Client: The target is 3-hydroxyacyl-ACP dehydratase from Vibrio taketomensis: MIRQLPLVTQVTRDEQICTLSMLIQPTLKYFRGHFDEFPILPGVVQLDWALHYAQDVFEQSFELCGMEVVKYQCPISPNTELLLELVWYRELNKLSFRYFDSQVSYSQGKVKLK

The starting antibody Fv, numbered sequentially along each chain, is: VH: EVQLQQPGPVLVKPGASVRMSCKASGYTSTRRNINWVKQSHGKSLEWIGIIDLYYGNTKYNQKFKGKATLTVDTSSSTAYMELNSLTSEDSAVYYCTRNPTRSRRGVTGHYWGQGTSVTVSS VL: DVVLTQTPLSLPVNIGDQASISCKSTKSLVLTSGSNSLDWYLQKPGQSPQLLIYLASNRVSGVPDRFSGSGSGTDFTLKISRVEAEDLGVYYCFQALLSITFGSGTKLEIK

Structure prediction before any mutation:
């Protein structure tokens, strides 16, 4: 699968917590083919990006073996500026992710790693 | 360590366009972006925009929309900036830079090019 | 957008003096982790900007301990306890939490 990525403007890492500042640009292929006025970023893309960035920032090859909780509370629209927070619970083999800004929590989840 | 290479000074005529390069020696998925920054002589730094070296996705400072165009050649890991309709106000040093990963333990390298000086002759 | 306002714009000092530079942000720069996403750069004449302080208070490796950063939220300060000749140049605060913004700059110069 050829993935497109958001614009990452900043990366801050504190041990096993990583925060990425992102712009969700309207030119992403994931917004194409919508006929309504309110395209949204698919939840599967949000999960894919979380795993992708987790492998890069934590310098680990992660293999997903399950999902515990995944919640999509608010849609992510084109031009949204937000933060992706990644927490690696290395002793539990779990990764949590959260997409949010100062006012809105867009989505969050926890996945099991092999 | 990643380095950003920029060409030396250029002299251009008013009304023309100029295209300058920023060659990166490597990247990761989080250090794939190149920022462009303008510094007029004796003045502060202004962010122009950011581009992804692989996907070519961009965001511009509103002030530079229509003036600057950012592109990439992914095969050579090279970002380009084109400035159009040049005037004397475009005379400046133009830097490319990459935002490092920052942690309470430290940062990963220094990621500024040496700058390209553009002089627009009147 | 975030605006970073530095004061003073020019700071003449004698060698050995303490110097203090303020940076005020129109928006809070606090991350969920509690870290403040504000950096300080020094640009010496004829050189590219060099990172001195990151996340408000952390010195880059090799930066002398006479440099210290403090503050949180919207108010930040860079201090030089004893200015030396190699400290001359223009100091910028910087944030990239939302877009990218530089402060107006503070020129440190010897009287």
């Amino acid at each position: 699968m050829i993935r497109q990525l958001p614009l990452v403007t900043q990366v801050t890492r504190d041990e096993q917590i990583c925060t990425l500042s992102m712009l969700i640009q309207p030119t992403l292929k994931y917004f194409r083919g919508h006929f309504d006025e309110f395209p949204i970023l698919p939840g599967v893309v949000q999960l894919d990006w979380a795993l992708h960035y987790a492998q890069d920032v934590f310098e680990q090859s992660f293999e997903l073996c399950g999902m515990e909780v995944v919640k999509y509370q608010c849609p992510i629209s084109p031009n949204t500026e937000l933060l992706l927070e990644l927490v690696w619970y290395r002793e539990l083999n779990k990764l949590s992710f959260r997409y949010f800004d100062s006012q809105v929590s867009y989505s969050q989840g926890k996945v099991k790693l092999k | 360590e990643v380095q950003l290479q920029q060409p030396g000074p250029v002299l251009v005529k008013p009304g023309a366009s100029v295209r300058m390069s920023c060659k990166a020696s490597g990247y990761t998925s989080t250090r794939r972006n190149i920022n462009w920054v303008k510094q007029s002589h004796g003045k502060s730094l202004e962010w122009i925009g950011i581009i992804d070296l692989y996907y070519g996705n961009t965001k511009y400072n509103q002030k530079f929309k229509g003036k600057a165009t950012l592109t990439v050649d992914t095969s050579s890991s090279t970002a380009y900036m084109e400035l159009n309709s040049l005037t004397s106000e475009d005379s400046a040093v133009y830097y490319c830079t990459r935002n490092p990963t920052r942690s309470r333990r430290g940062v990963t390298g220094h990621y500024w090019g040496q700058g390209t000086s553009v002089t627009v002759s009147s | 957008d975030v605006v970073l306002t530095q004061t003073p714009l020019s700071l003449p000092v004698n060698i050995g003096d303490q110097a203090s530079i303020s940076c005020k942000s129109t928006k809070s720069l606090v991350l969920t982790s509690g870290s403040n996403s504000l950096d300080w750069y020094l640009q010496k004449p004829g050189q590219s900007p060099q990172l001195l302080i990151y996340l408000a208070s952390n010195r880059v490796s090799g930066v002398p301990d006479r440099f210290s950063g403090s503050g949180s939220g919207t108010d930040f300060t860079l201090k030089i306890s004893r200015v030396e000749a190699e400290d001359l140049g223009v100091y910028y605060c910087f944030q990239a939490l939302l877009s990218i913004t530089f402060g107006s700059g503070t020129k440190l110069e010897i009287k």

Consultant: All structures and outcomes here are computed predictions, with no measurements behind them.

Client: What happens with heavy-chain T101→I plus light-chain T32→S and S99→G?

Consultant: T101 rests on target V11, while the other two only graze the target. The trial ranks about level with the start, which remains the running best. I101 keeps its contact and S32 hydrogen-bonds to target E85 and R98, without evident benefit.

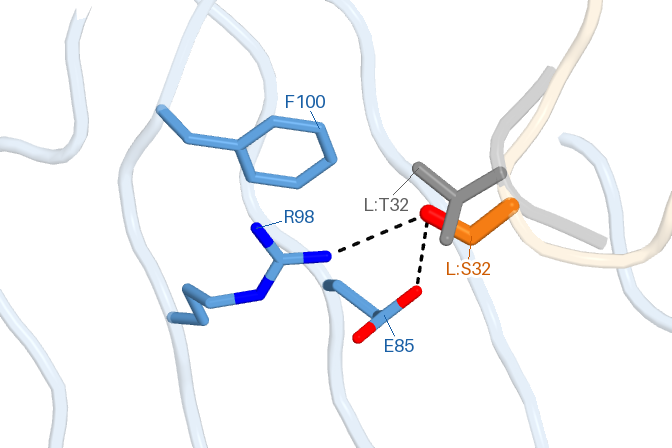
Light-chain T32→S near target E85, R98 and F100, with the old side chain gray, the new orange and target residues blue. In every panel, a dashed line is a polar contact in that particular model; the description keeps to bonds found in a majority of the models.

Client: And heavy-chain T28→L with R104→I?

Consultant: T28 has no lasting contact; R104 forms a salt bridge with target D14. The modelled interaction is essentially unchanged. I104 loses the bridge, which suggests it is dispensable.

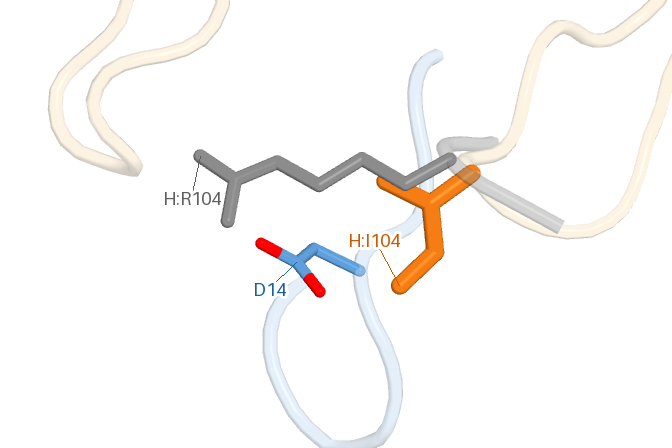
Heavy-chain R104→I beside target D14.

Client: What about heavy-chain T101→Y and R104→K with light-chain S33→N?

Consultant: T101 touches target V11, R104 pairs with target D14, and S33 brushes that aspartate. The ranking hardly moves. Y101 also reaches target R13 and N33 hydrogen-bonds to D14, while K104 loses the bridge, so the effects may cancel.

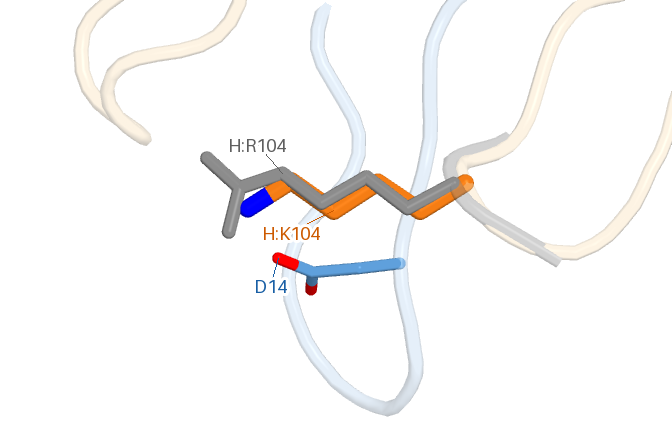
Heavy-chain R104→K beside target D14.

Client: How do light-chain L31→N, S33→R and S99→H fare?

Consultant: L31 lies against target T12 and T19; the serines skim target D14 and E81. This ranks worse than the running best. R33 gains a salt bridge to target E85 and H99 a hydrogen bond to E81, but N31 loses contact. Leucine's nonpolar packing may matter more than those additions.

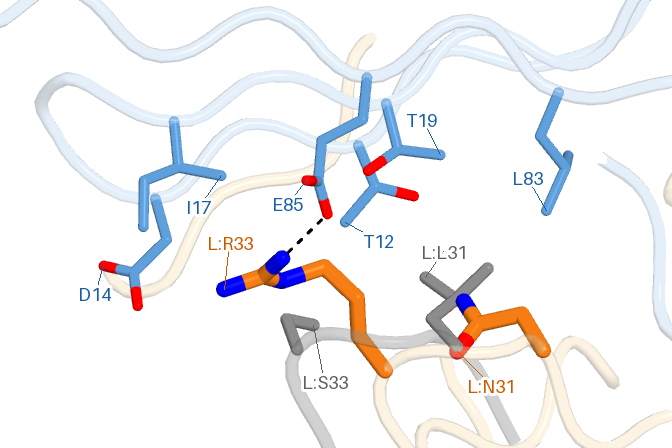
Light-chain S33→R and L31→N near target T12, I17, T19 and E85.

Client: What of heavy-chain T30→V with light-chain S33→A?

Consultant: T30 touches target V11 and Y53 and hydrogen-bonds to target D56; S33 is peripheral. Predicted binding stays about the same. V30 adds nonpolar contacts with target L20 and V57, perhaps offsetting the lost hydroxyl bond. A33 makes no steady contact.

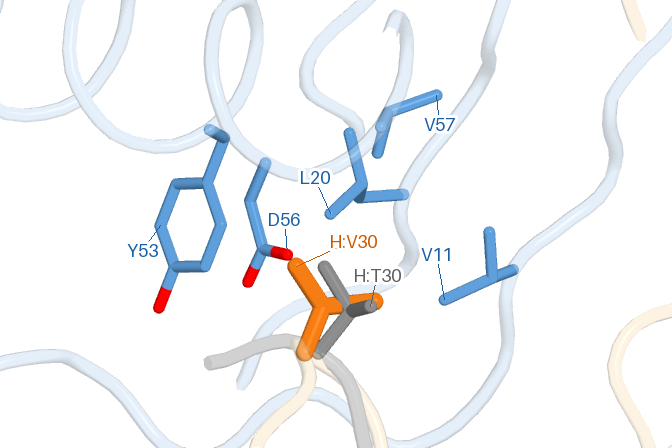
Heavy-chain T30→V among target V11, L20, Y53, D56 and V57.

Client: And heavy-chain N99→E with light-chain L97→R?

Consultant: N99 hydrogen-bonds to target T9's backbone. L97 leans on target L83, its backbone bonding to target S21. The modelled interaction gets weaker. Both replacements keep some packing but lose those bonds. Glutamate lacks asparagine's hydrogen-bond donor, which may contribute.

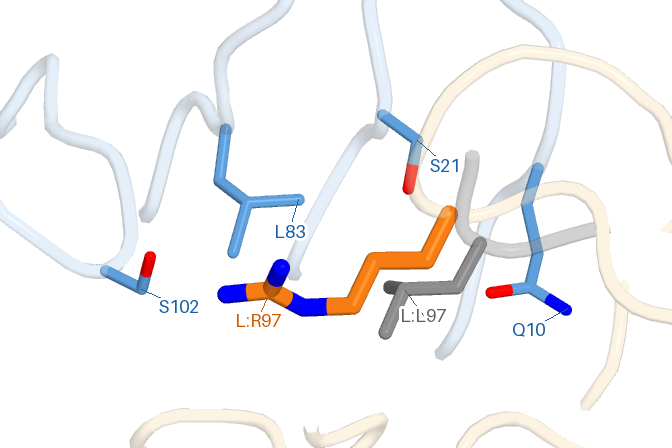
Light-chain L97→R near target Q10, S21 and L83.

Client: What does heavy-chain R31→N do alone?

Consultant: R31 has no stable target contact. The edit is predicted to improve binding and enters the running best. N31 has no stable contact either. Elsewhere, heavy-chain R102 gains packing against target T12 and heavy-chain T30 loses target V11, but the contacts don't clearly explain the gain.

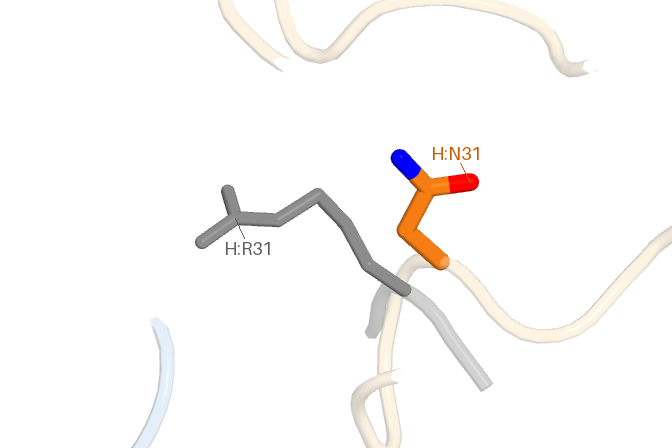
Heavy-chain R31→N, with no target residue near enough to draw.

Client: And heavy-chain D52→I?

Consultant: D52 sits against target L7. The design ranks far worse than the running best. I52 still touches L7, but the binder shifts and loses contacts with target Y53 and T12. The small, polar aspartate may help position its loop.

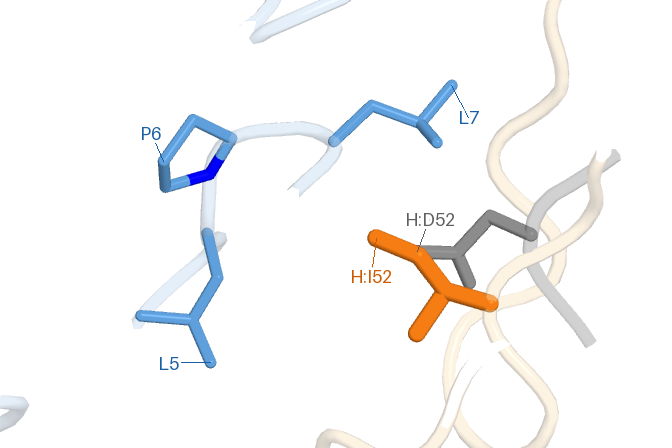
Heavy-chain D52→I near target L5, P6 and L7.

Client: How about heavy-chain R104→I with light-chain L31→A and L97→I?

Consultant: R104 pairs with target D14, L31 touches target T12, and L97 engages target S21 and L83. The result is inferior by the score. The salt bridge goes, A31 loses contact and I97 barely reaches. Since R104→I is tolerated in an earlier trial, the lost leucines are likelier causes.

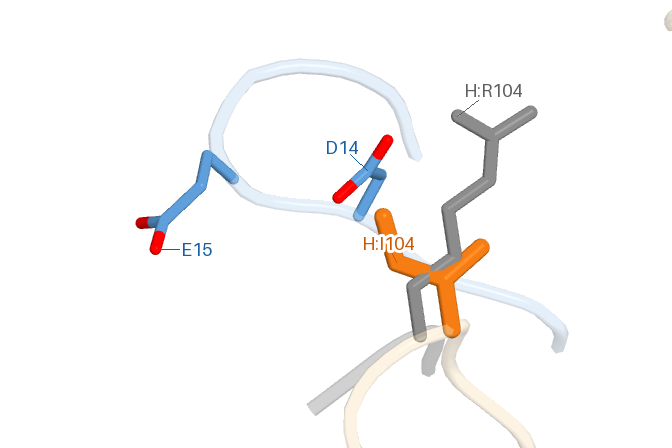
Heavy-chain R104→I near target D14 and E15.

Client: What comes of heavy-chain T101→I with light-chain T32→S and N36→S?

Consultant: T101 meets target V11, T32 now hydrogen-bonds to target E85, and N36 has no regular partner. This roughly ties the running best, which stays. I101 and S32 preserve the packing and the bond, probably explaining the tie.

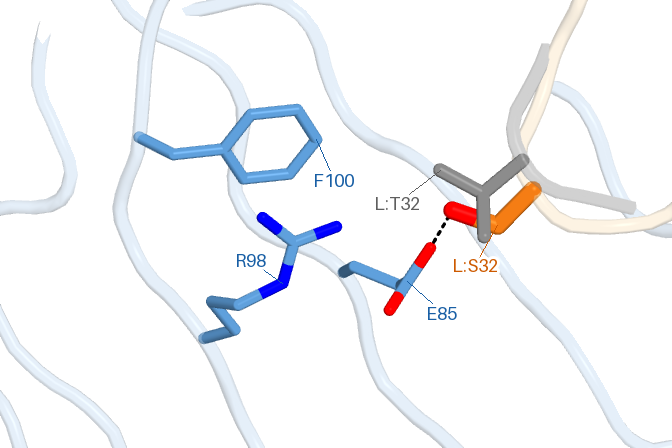
Light-chain T32→S near target E85, R98 and F100.

Client: And heavy-chain T30→V and N57→D with light-chain A96→L?

Consultant: T30 touches target Y53 and bonds to target D56; N57 and A96 rest on target Q25 and Q10, respectively. The modelled interaction gets stronger, and all three carry forward. Each keeps its packing; V30 loses the hydrogen bond, while D57 gains one to target T27. That may help, but no edit is isolated.

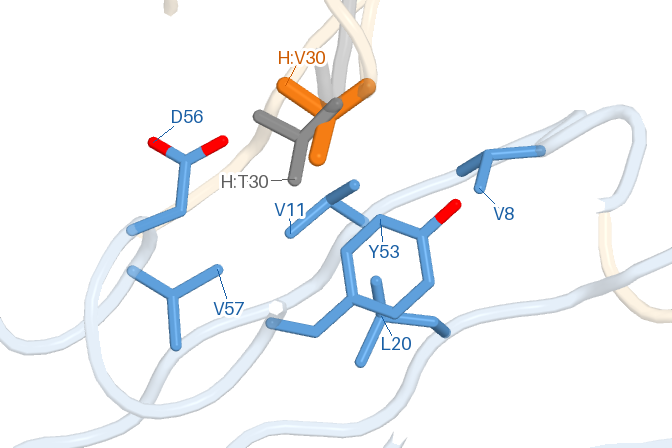
Heavy-chain T30→V near target V11, Y53 and D56.

Client: What about heavy-chain V30→I and S103→R with light-chain L98→E?

Consultant: V30 contacts target Y53 and D56, S103 target R13, and L98 target L82 and L83. The combination is predicted to impair binding greatly. I30 adds target V11, but R103 puts positive charge beside R13, and E98 abandons the leucines. Repulsion and lost hydrophobic packing are both plausible causes.

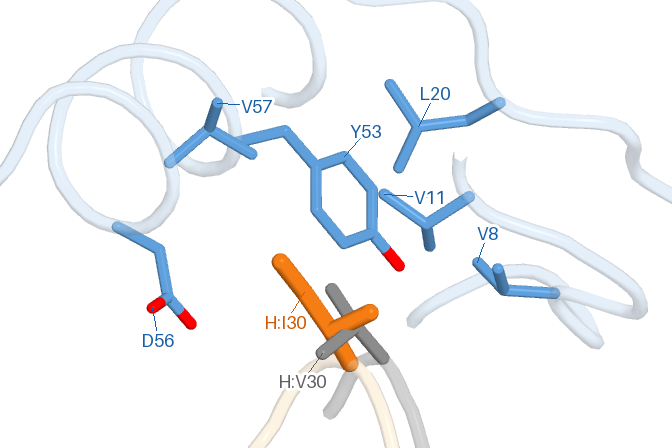
Heavy-chain V30→I near target V11, Y53 and D56.

Client: How do heavy-chain R32→I and N99→F fare?

Consultant: Both originals hydrogen-bond to the target backbone, R32 at L5 and P6, N99 at T9. The pair ranks worse. Neither replacement holds a contact, probably because nonpolar side chains cannot supply those bonds.

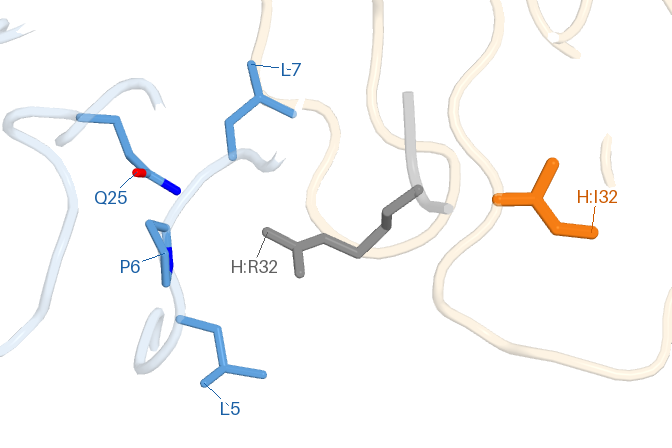
Heavy-chain R32→I near target L5, P6, L7 and Q25.

Client: And heavy-chain Y55→L with N99→L?

Consultant: Y55 touches target Q4 and bonds to target L5's backbone, as N99 does to T9's. The modelled interaction gets much weaker. The leucines touch Q4 and T9 without those bonds, suggesting that filling the space is insufficient.

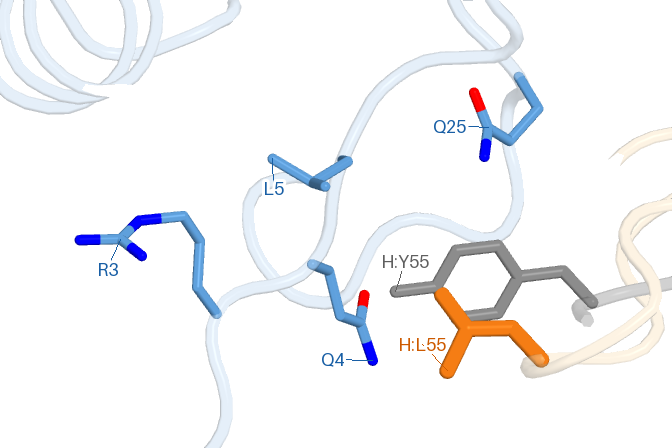
Heavy-chain Y55→L near target R3, Q4, L5 and Q25.

Client: What of heavy-chain R32→N, D52→L and Y55→M?

Consultant: R32 and Y55 bond to the backbone around target L5, and D52 adjoins target L7. By the score, this is inferior. L52 retains L7, but N32 and M55 only brush the target, again pointing to lost backbone bonds.

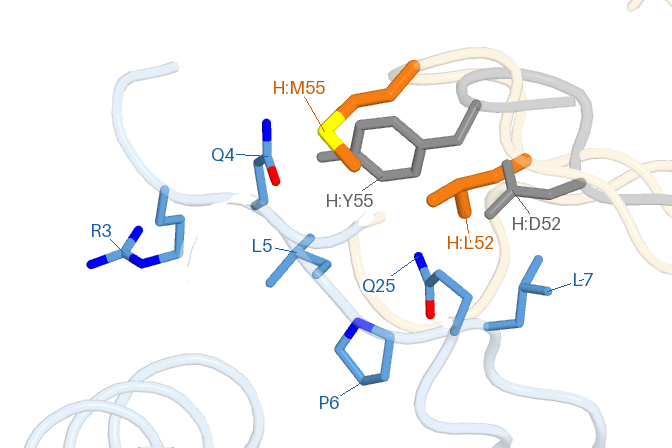
Heavy-chain Y55→M and D52→L near target Q4, L5, L7 and Q25.

Client: And heavy-chain N33→T with K59→R?

Consultant: N33 now only grazes target L7 and V8; K59 forms a salt bridge with target E81. This ranks better and becomes the running best. T33 stays marginal, while R59 keeps the bridge and adds target L23. Arginine's broader head may suit both neighbours, though either edit could be responsible.

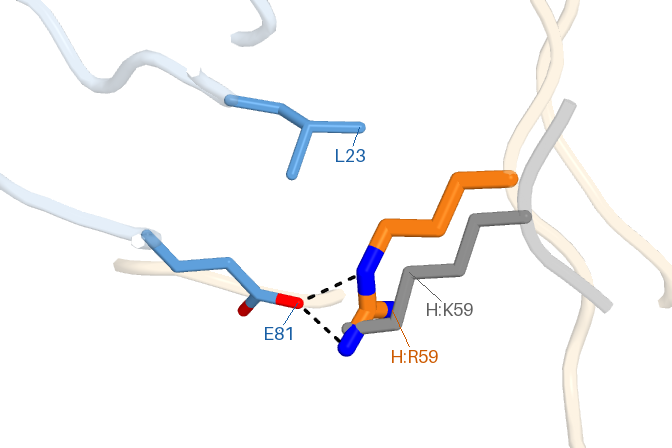
Heavy-chain K59→R beside target L23 and E81.

Client: Which design is best overall?

Consultant: That one, which ranks far better than the start. It carries heavy-chain T30→V, R31→N, N33→T, N57→D and K59→R, plus light-chain A96→L.

Its sequence is: VH: EVQLQQPGPVLVKPGASVRMSCKASGYTSVNRTINWVKQSHGKSLEWIGIIDLYYGDTRYNQKFKGKATLTVDTSSSTAYMELNSLTSEDSAVYYCTRNPTRSRRGVTGHYWGQGTSVTVSS VL: DVVLTQTPLSLPVNIGDQASISCKSTKSLVLTSGSNSLDWYLQKPGQSPQLLIYLASNRVSGVPDRFSGSGSGTDFTLKISRVEAEDLGVYYCFQLLLSITFGSGTKLEIK

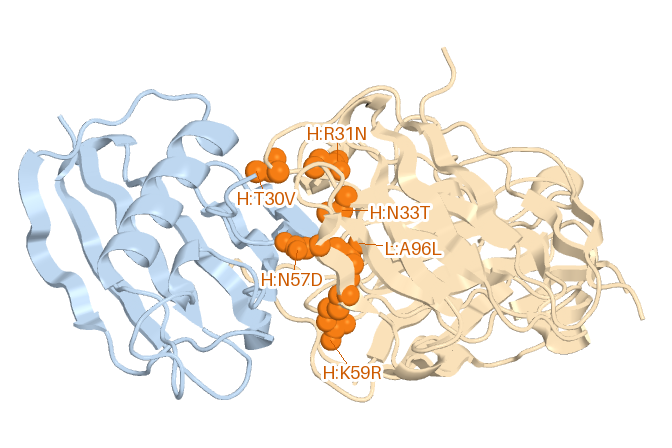
The final complex, target pale blue and binder pale orange, with side chains changed from the start as orange spheres.

Client: What does this target want from a binder?

Consultant: The predictions favor hydrogen bonds to the target backbone, from the side chains of heavy-chain Y55 and N99 and the backbone of heavy-chain R102. They also favor heavy-chain aspartates at 52 and 57, the latter near target R3 and T27, and heavy-chain R59 facing target E81. Light-chain leucines supply packing: L31 against target T12, and L97 and L98 around target L83.

They disfavor nonpolar replacements at heavy-chain 32, 52, 55 and 99, losing those leucines, and positive charge at heavy-chain 103 beside target R13. Heavy-chain 101 and 104 appear tolerant. Most edits come in groups, so these preferences are largely inferences.